# Fitting a nanobody to a STAS domain, mutation by mutation

The surface this nanobody covered combined a hydrophobic loop, rich in proline and carrying a phenylalanine, with a strand of mixed oily and acidic side chains and a more polar loop built around a glutamine. It belongs to a STAS domain-containing protein from Streptomyces zhihengii. All structures and binding effects here were predicted by computer, and none was measured in an experiment.

Target sequence: MCEQTVPKAQDTMALAGFPLPQEPVLDAYTEHGVQVLILYGDADHTHRTTLEAAFTAAWATGRRLVVDVTQLTYADETLHGLLLTTRTHTRLVLSGTLPPVLRDRIDIAGTERFLPTAPSITAAITLIRDMP

Starting nanobody: QVQLQESGGGLVQAGGSLRLSCAASGRTFRDYLMGWFRQAPGKEREFVATVFPRSGNTVYADFVKGRFTLSRDNAKNMVYLQMNSLKPEDTAVYYCGAHDIRYIRSNDPSGVYWGQGTQVTVSS

This is the structural model for those sequences.
């Protein structure tokens, strides 16, 4: 029996039948001395362990962190807290726009100033490398 | 638009090796999930292996892990599948596939491309 290797927690299969990594982490890599973490799907409390592991690994690199959020479907205070905690470890820039529910909560909490954004990963890398 | 062309298939005895190649045309190769799928007669197409565009991380189907190695050369727009310790059960048409990682959540099939396939036949 041929068995798909799609993660069980979420149906995150690409249209072509490519198995994807467990949500909410699509990829992680270093580019131009900057660590990049690409998120997708639901970055929320139901994926807390995966999210915490990904951010812990990113912080362990000692590099500045770009988090790409362009492919998130949903996010909650689990991600919000990890983004704010990143600031105690390193510089952070978001690539893209967070899902509306979390953006509304960020506006209410007044934490937007701690979460600078750029329109793309390339732009975020340029911005973060120029930060003091 | 991406066009994919497979090569390197053929007839080989059990225990032997083959190296499949996939040549991609197009200027966005570096943004594509690249992979191999296979289809044996009377069966559905099944996933074999995939490699991520930036990290180079690979994922293998459980039944081929340890025998096949997938790699990509972004400079040459090439993806390679090294197949060792081949078994008659590996007999199939092997397809190279590409999916634009920037549109993983999109329902638009225009970001997905397939090659024509290359036959691999493993004799007893």
């Amino acid at each position: 029996m041929c068995e798909q290797t799609v993660p069980k927690a979420q149906d995150t299969m690409a249209l072509a039948g490519f198995p994807l990594p467990q949500e909410p982490v699509l990829d992680a890599y270093t580019e131009h001395g900057v660590q990049v973490l690409i998120l997708y799907g639901d970055a929320d409390h139901t994926h807390r362990t995966t999210l915490e592991a990904a951010f812990t690994a990113a912080w362990a690199t000692g590099r500045r962190l770009v988090v790409d959020v362009t492919q998130l479907t949903y996010a909650d205070e689990t991600l919000h807290g990890l983004l704010l905690t990143t600031r105690t470890h390193t510089r952070l820039v978001l690539s893209g726009t967070l899902p509306p529910v979390l953006r509304d909560r960020i506006d209410i909490a007044g934490t937007e100033r701690f979460l600078p954004t750029a329109p793309s990963i390339t732009a975020a890398i340029t911005l973060i490398r120029d930060m003091p | 638009q991406v066009q994919l062309q497979e090569s390197g298939g053929g007839l080989v005895q059990a225990g032997g090796s083959l190296r499949l190649s996939c040549a991609a045309s197009g200027r966005t190769f570096r943004d594509y999930l690249m992979g191999w799928f296979r289809q044996a007669p009377g069966k559905e197409r099944e996933f074999v292996a995939t490699v991520f565009p930036r990290s180079g991380n690979t994922v293998y189907a459980d039944f081929v892990k340890g025998r096949f190695t997938l790699s990509r050369d972004n400079a040459k727009n090439m993806v390679y599948l090294q197949m060792n310790s081949l078994k008659p059960e590996d007999t199939a048409v092997y397809y190279c596939g590409a999916h634009d990682i920037r549109y993983i959540r999109s329902n638009d099939p225009s970001g997905v491309y397939w090659g024509q396939g290359t036959q691999v036949t493993v004799s007893s």

Residues are numbered sequentially along each chain, not by an antibody scheme. At the start, the binder's Leu33, Phe37, Thr50 and His99 gathered around target Phe18. Its CDR2 loop met the target strand at Asp27, Tyr29 and Glu31, while CDR3 reached target Leu20, Leu26 and Gln71. In each round, a script mutated the working design, meaning the best one so far.

## Round 1: I104G

The I104G substitution was predicted to reduce affinity sharply. In CDR3, Ile104 had rested against target Leu20 and Leu26. Glycine kept the backbone hydrogen bond to target Gln71 but lost that packing, and the binder shifted, suggesting that the hydrophobic side chain helped seat the loop. Isoleucine stayed.

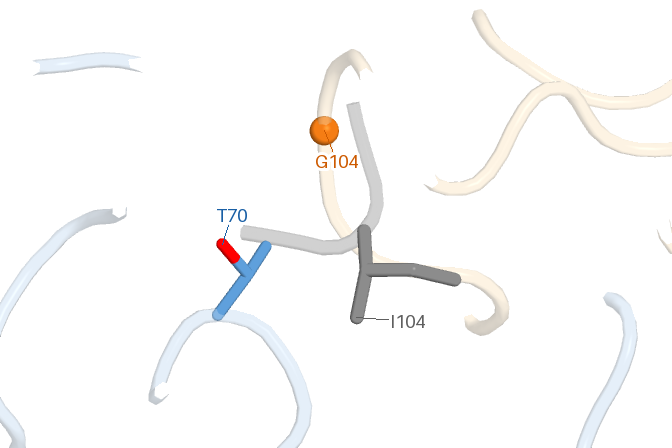
I104G near target Thr70, with the old side chain in gray, the new residue in orange and the target's residues in blue. Only one of the repeated predictions is pictured each time, with dashes for its possible hydrogen bonds; a bond that most other predictions lack is treated as absent in the text.

## Round 2: A98I

For the A98I variant, predicted binding was essentially unchanged. At the base of CDR3, alanine and isoleucine alike only grazed target Phe18, so the extra bulk added no real contact and was not kept.

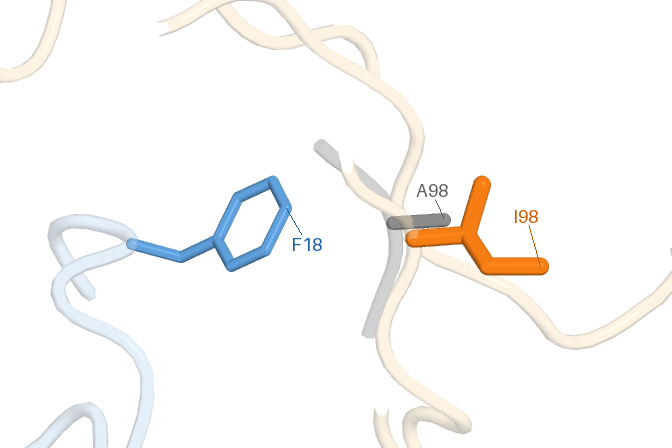
A98I beside target Phe18.

## Round 3: V59L/A98P/N107Y

Binding after V59L/A98P/N107Y was computed to be far weaker, and the set was dropped. The original residues were peripheral: CDR2's Val59 brushed target Thr5 and Pro19, while CDR3's Ala98 and Asn107 skimmed target Phe18 and Leu15, respectively. The variant could not be placed reliably on the target. Proline may have distorted the base of CDR3, but no mutation was isolated.

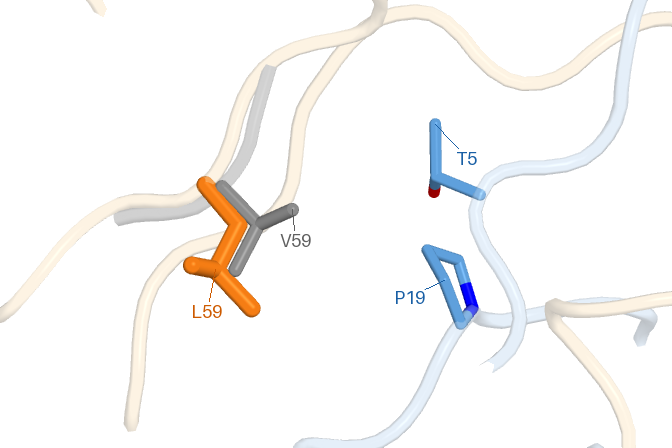
V59L overlaid on the earlier pose, with target Thr5 and Pro19.

## Round 4: G35R/R102T/N107I

The modelled outcome of G35R/R102T/N107I was a much less stable complex, so the working design stood. Binder Gly35, Arg102 and Asn107 had made only glancing contact with target Phe18, Gln71 and Leu15, respectively, and no trustworthy arrangement emerged afterward. A long, charged arginine in CDR1 might have crowded the hydrophobic site around target Phe18, though the other mutations could have contributed.

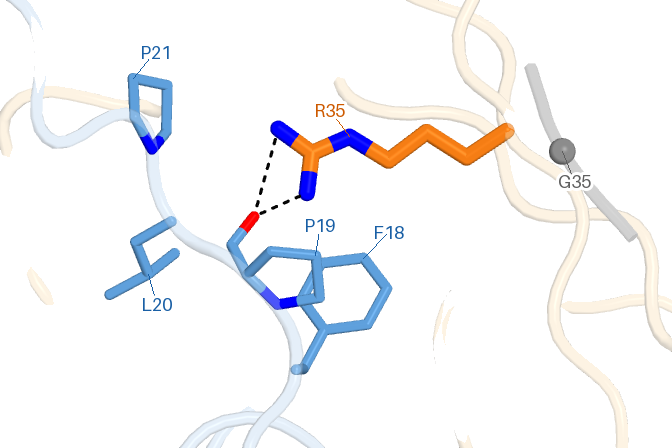
G35R with target Phe18, Pro19, Leu20 and Pro21.

## Round 5: G35I

Relative to the working design, G35I was predicted to strongly disfavor complex formation. Glycine had sat just within reach of target Phe18, and replacing it was enough to leave the binding mode uncertain. With both arginine and isoleucine variants faring badly, lack of room seemed the likeliest cause. Glycine remained.

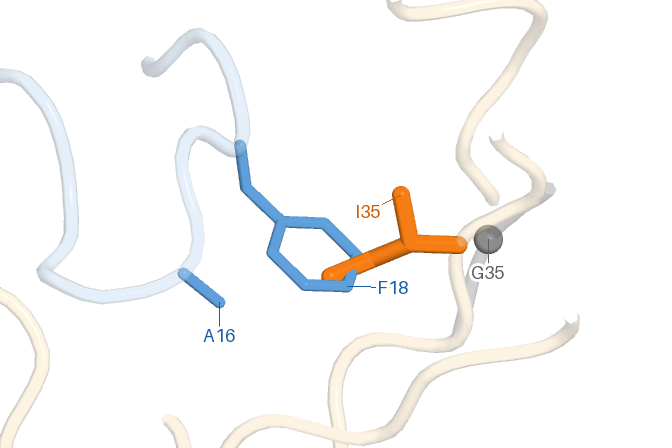
G35I overlaid on the earlier pose, with target Ala16 and Phe18.

## Round 6: R102W/N107S

The R102W/N107S substitutions enhanced predicted affinity and entered the working design. Where CDR3's Arg102 had hardly met target Gln71, tryptophan lay against target Ile38, Asp68, Gln71 and Ile121. Binder position 107 stayed at the fringe of target Leu15.

Elsewhere, binder Ser55 gained a backbone hydrogen bond to target Asp27, while binder Arg54 lost its salt bridge to target Glu31 and binder Ile101 came away from target Leu26. The broad indole ring plausibly explained the gain, although this round did not separate the mutations.

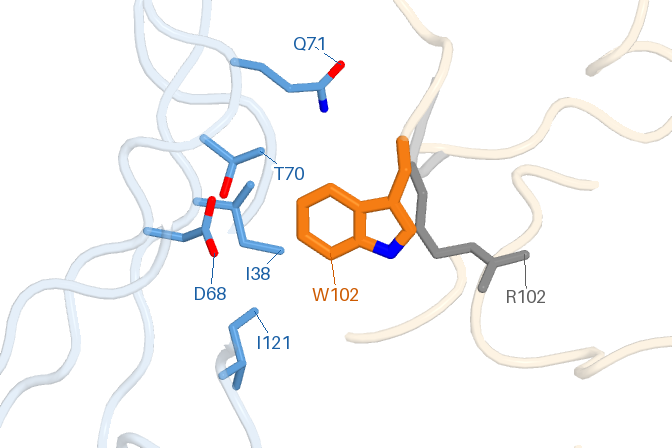
R102W with target Ile38, Asp68, Thr70, Gln71 and Ile121.

## Round 7: N57R

For the N57R variant, binding was expected to remain about the same. CDR2's Asn57 had lightly touched target Asp27. Arginine formed no salt bridge with that acid and merely brushed target Pro21, and it was not carried forward.

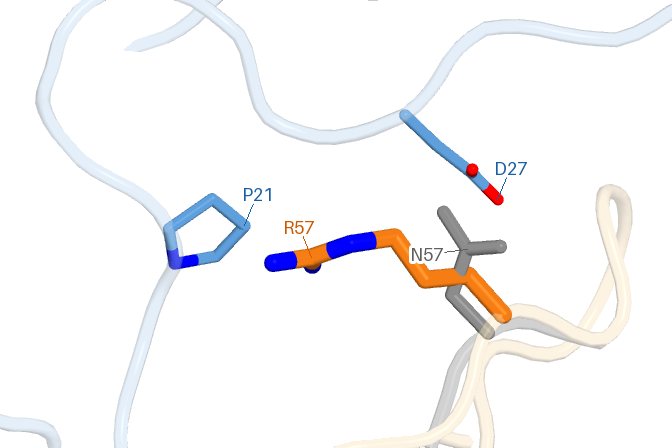
N57R near target Pro21 and Asp27.

## Round 8: F52L

Predicted binding after F52L was stronger, and the mutation was kept. In CDR2, leucine leaned on target Pro21 and Asp27 just as phenylalanine had, so the differences lay elsewhere. Binder Arg54 and Trp102 gained backbone hydrogen bonds to target Asp27 and Gln71, respectively, and binder Ile101 returned to target Leu26.

In exchange, binder Ile104 lost its backbone bond to target Gln71, and binder Arg105 let go of target Glu23 and Tyr40. The smaller side chain perhaps allowed the neighboring loops to settle more comfortably.

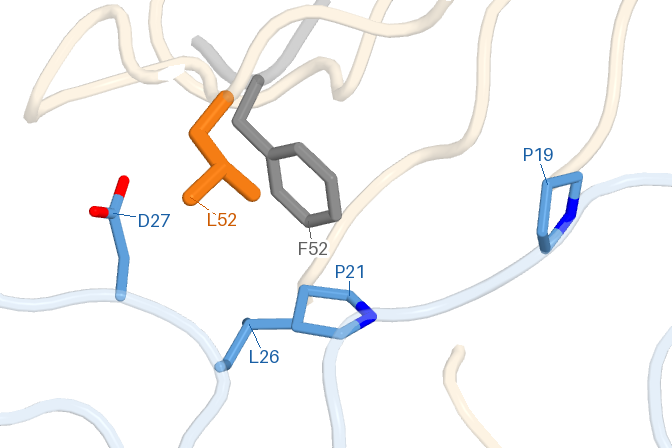
F52L with target Pro19, Pro21, Leu26 and Asp27.

## Round 9: L33I/H99R/R105N

The computed outcome of L33I/H99R/R105N was a more stable complex, and all three joined the working design. CDR1's Ile33 preserved leucine's contact with target Phe18. CDR3's Arg99 lay against target Phe18 and Leu20, as histidine had, and added a hydrogen bond to the Phe18 backbone. Arginine can do both because its hydrocarbon stem ends in a hydrogen-bond donor.

Binder Arg105 had by then no stable partner, whereas Asn105 bonded to the backbone of target Gln71 and rested on target Thr73. Binder Trp102 lost contact with target Ile38. The new hydrogen bonds may have driven the gain, but the credit belonged to the set.

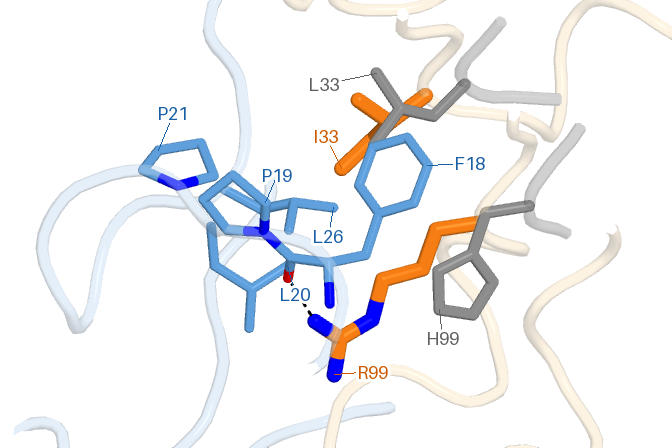
H99R and L33I with target Phe18, Pro19, Leu20, Pro21 and Leu26.

## Round 10: W102Y

Compared with the working design, W102Y seemed to disfavor complex formation in the model. Tryptophan had covered target Asp68, Thr70, Gln71 and Ile121, with a backbone hydrogen bond to Gln71. Tyrosine retained only the packing against Gln71, so its smaller ring apparently could not span the patch. Tryptophan stayed.

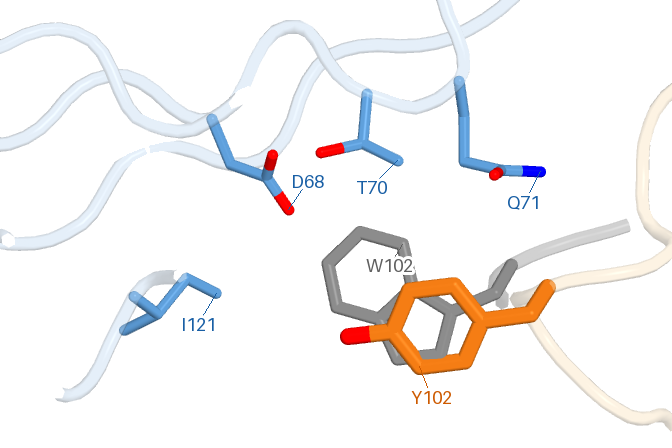
W102Y with target Asp68, Thr70, Gln71 and Ile121.

## Round 11: L52H

The L52H substitution greatly reduced predicted affinity and was discarded. Leucine's contacts with target Pro21 and Asp27 gave way to an unresolved binding mode. Since the larger phenylalanine had been tolerated, histidine's polarity was a likelier problem than its size.

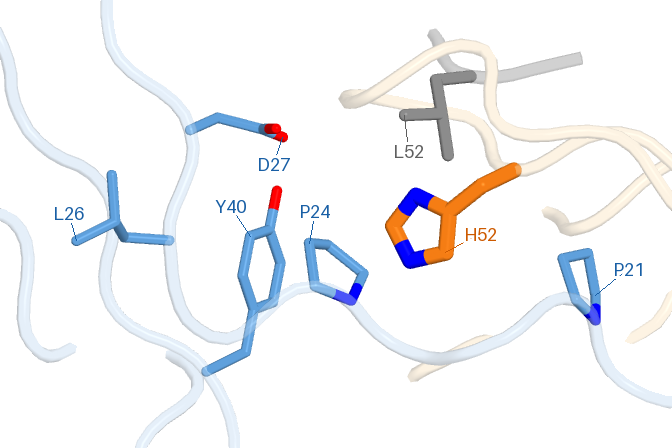
L52H with target Pro21, Pro24, Leu26, Asp27 and Tyr40.

## Round 12: L52I/S55R

For the L52I/S55R variant, modelled binding deteriorated severely, and neither mutation was kept. Binder Leu52 had sat against target Pro21 and Asp27, and binder Ser55 had held that aspartate through side-chain and backbone hydrogen bonds. The variant yielded no dependable structure of the complex. Arginine may have been too long to replace serine despite its complementary charge, or isoleucine's branching may have fitted poorly.

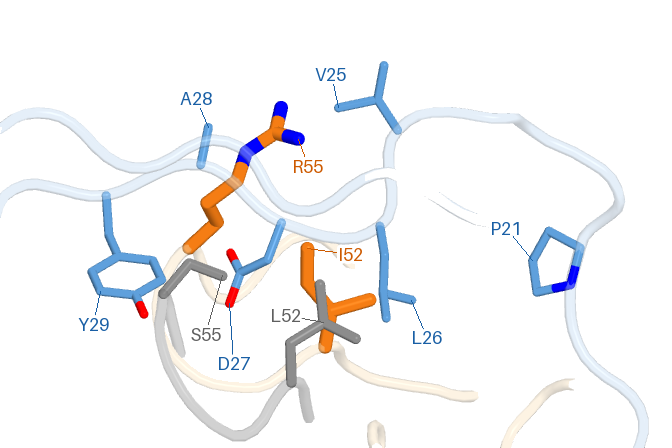
S55R and L52I with target Pro21 and the stretch from Val25 to Tyr29.

## Round 13: R54K/W102Y

Binding after R54K/W102Y was predicted to be weaker, so the pair was dropped. In CDR2, lysine still lay against target Tyr29 but lacked arginine's hydrogen bond to it and the backbone bond to target Asp27. Binder Tyr102 gave up tryptophan's broad footprint and scarcely reached target Gln71, while binder Arg30 lost a salt bridge to target Glu31. Because W102Y had already been unfavorable alone, lysine's share was unclear.

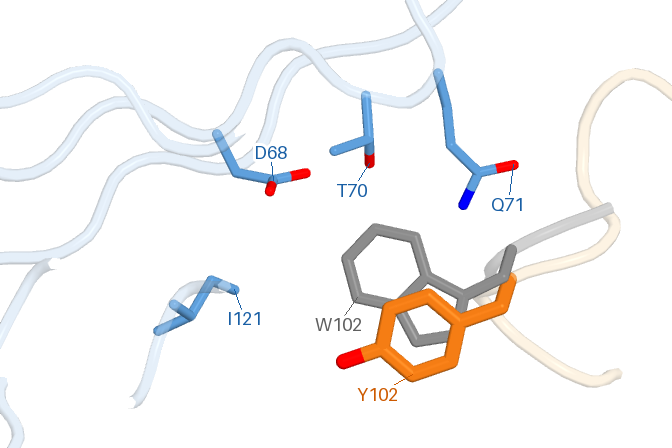
W102Y in the double variant, with target Asp68, Thr70, Gln71 and Ile121.

## Round 14: I33P/T50I/R99W

The predicted outcome of I33P/T50I/R99W was a heavily destabilized complex, and the set was rejected. All three original residues had touched target Phe18, with binder Arg99 also bonding to its backbone. The variant found no convincing placement. Proline could have disturbed the binder's backbone, or the bulkier replacements could have overfilled the site.

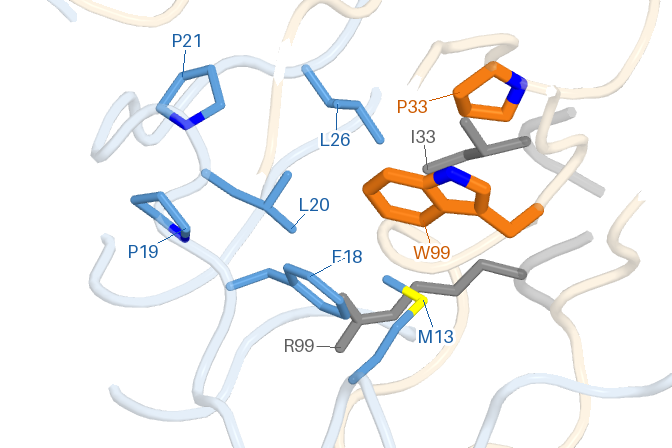
R99W and I33P with target Met13, Phe18, Pro19, Leu20, Pro21 and Leu26.

## Round 15: Y103R

Relative to the working design, Y103R appeared to leave predicted complex formation unaffected. Both side chains at this CDR3 position only skimmed target Gln71. Binder Trp102 regained contact with target Ile38 without clear benefit, and tyrosine was retained.

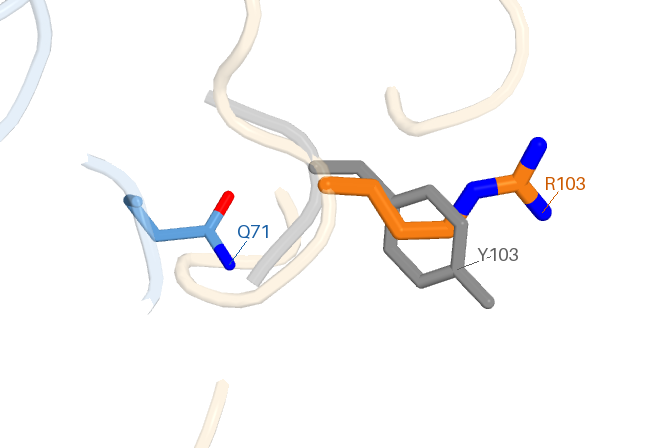
Y103R beside target Gln71.

## The design with L33I/F52L/H99R/R102W/R105N/N107S

The best design came from round 9 and also carried the mutations of rounds 6 and 8. It was predicted to bind far better than the starting nanobody, with a confidently modelled interface.

Final sequence: QVQLQESGGGLVQAGGSLRLSCAASGRTFRDYIMGWFRQAPGKEREFVATVLPRSGNTVYADFVKGRFTLSRDNAKNMVYLQMNSLKPEDTAVYYCGARDIWYINSSDPSGVYWGQGTQVTVSS

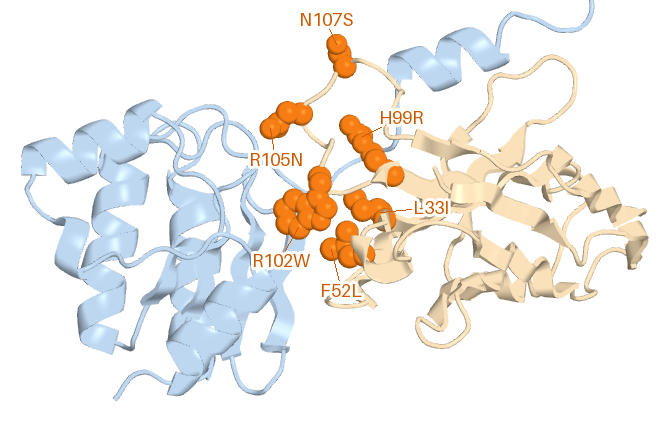
The whole final complex, with the target in pale blue, the binder in pale orange and the side chains that differ from the start as orange spheres.

## What this target wants from a binder

The predictions favored a snug, largely hydrophobic cradle for target Phe18, formed by binder Ile33, Phe37, Thr50, Val112 and Trp114, with Arg99 adding both packing and a hydrogen bond to the target backbone. In CDR2, they favored a medium-sized nonpolar Leu52 against target Pro21, a small polar Ser55 bonding to target Asp27, and Arg54 engaging target Tyr29.

In CDR3, the preferred design placed hydrophobic Ile104 over target Leu20 and Leu26, broad aromatic Trp102 across target Asp68, Thr70, Gln71 and Ile121, and polar Asn105 at the backbone of target Gln71.

The predictions argued against bulk at binder position 35, histidine at 52, a smaller ring at 102 and removal of the side chain at 104. Prolines at 33 and 98 and arginine at 55 were suspect too, though tried only in combinations. N57R, A98I and Y103R, all at lightly contacting positions, made little difference.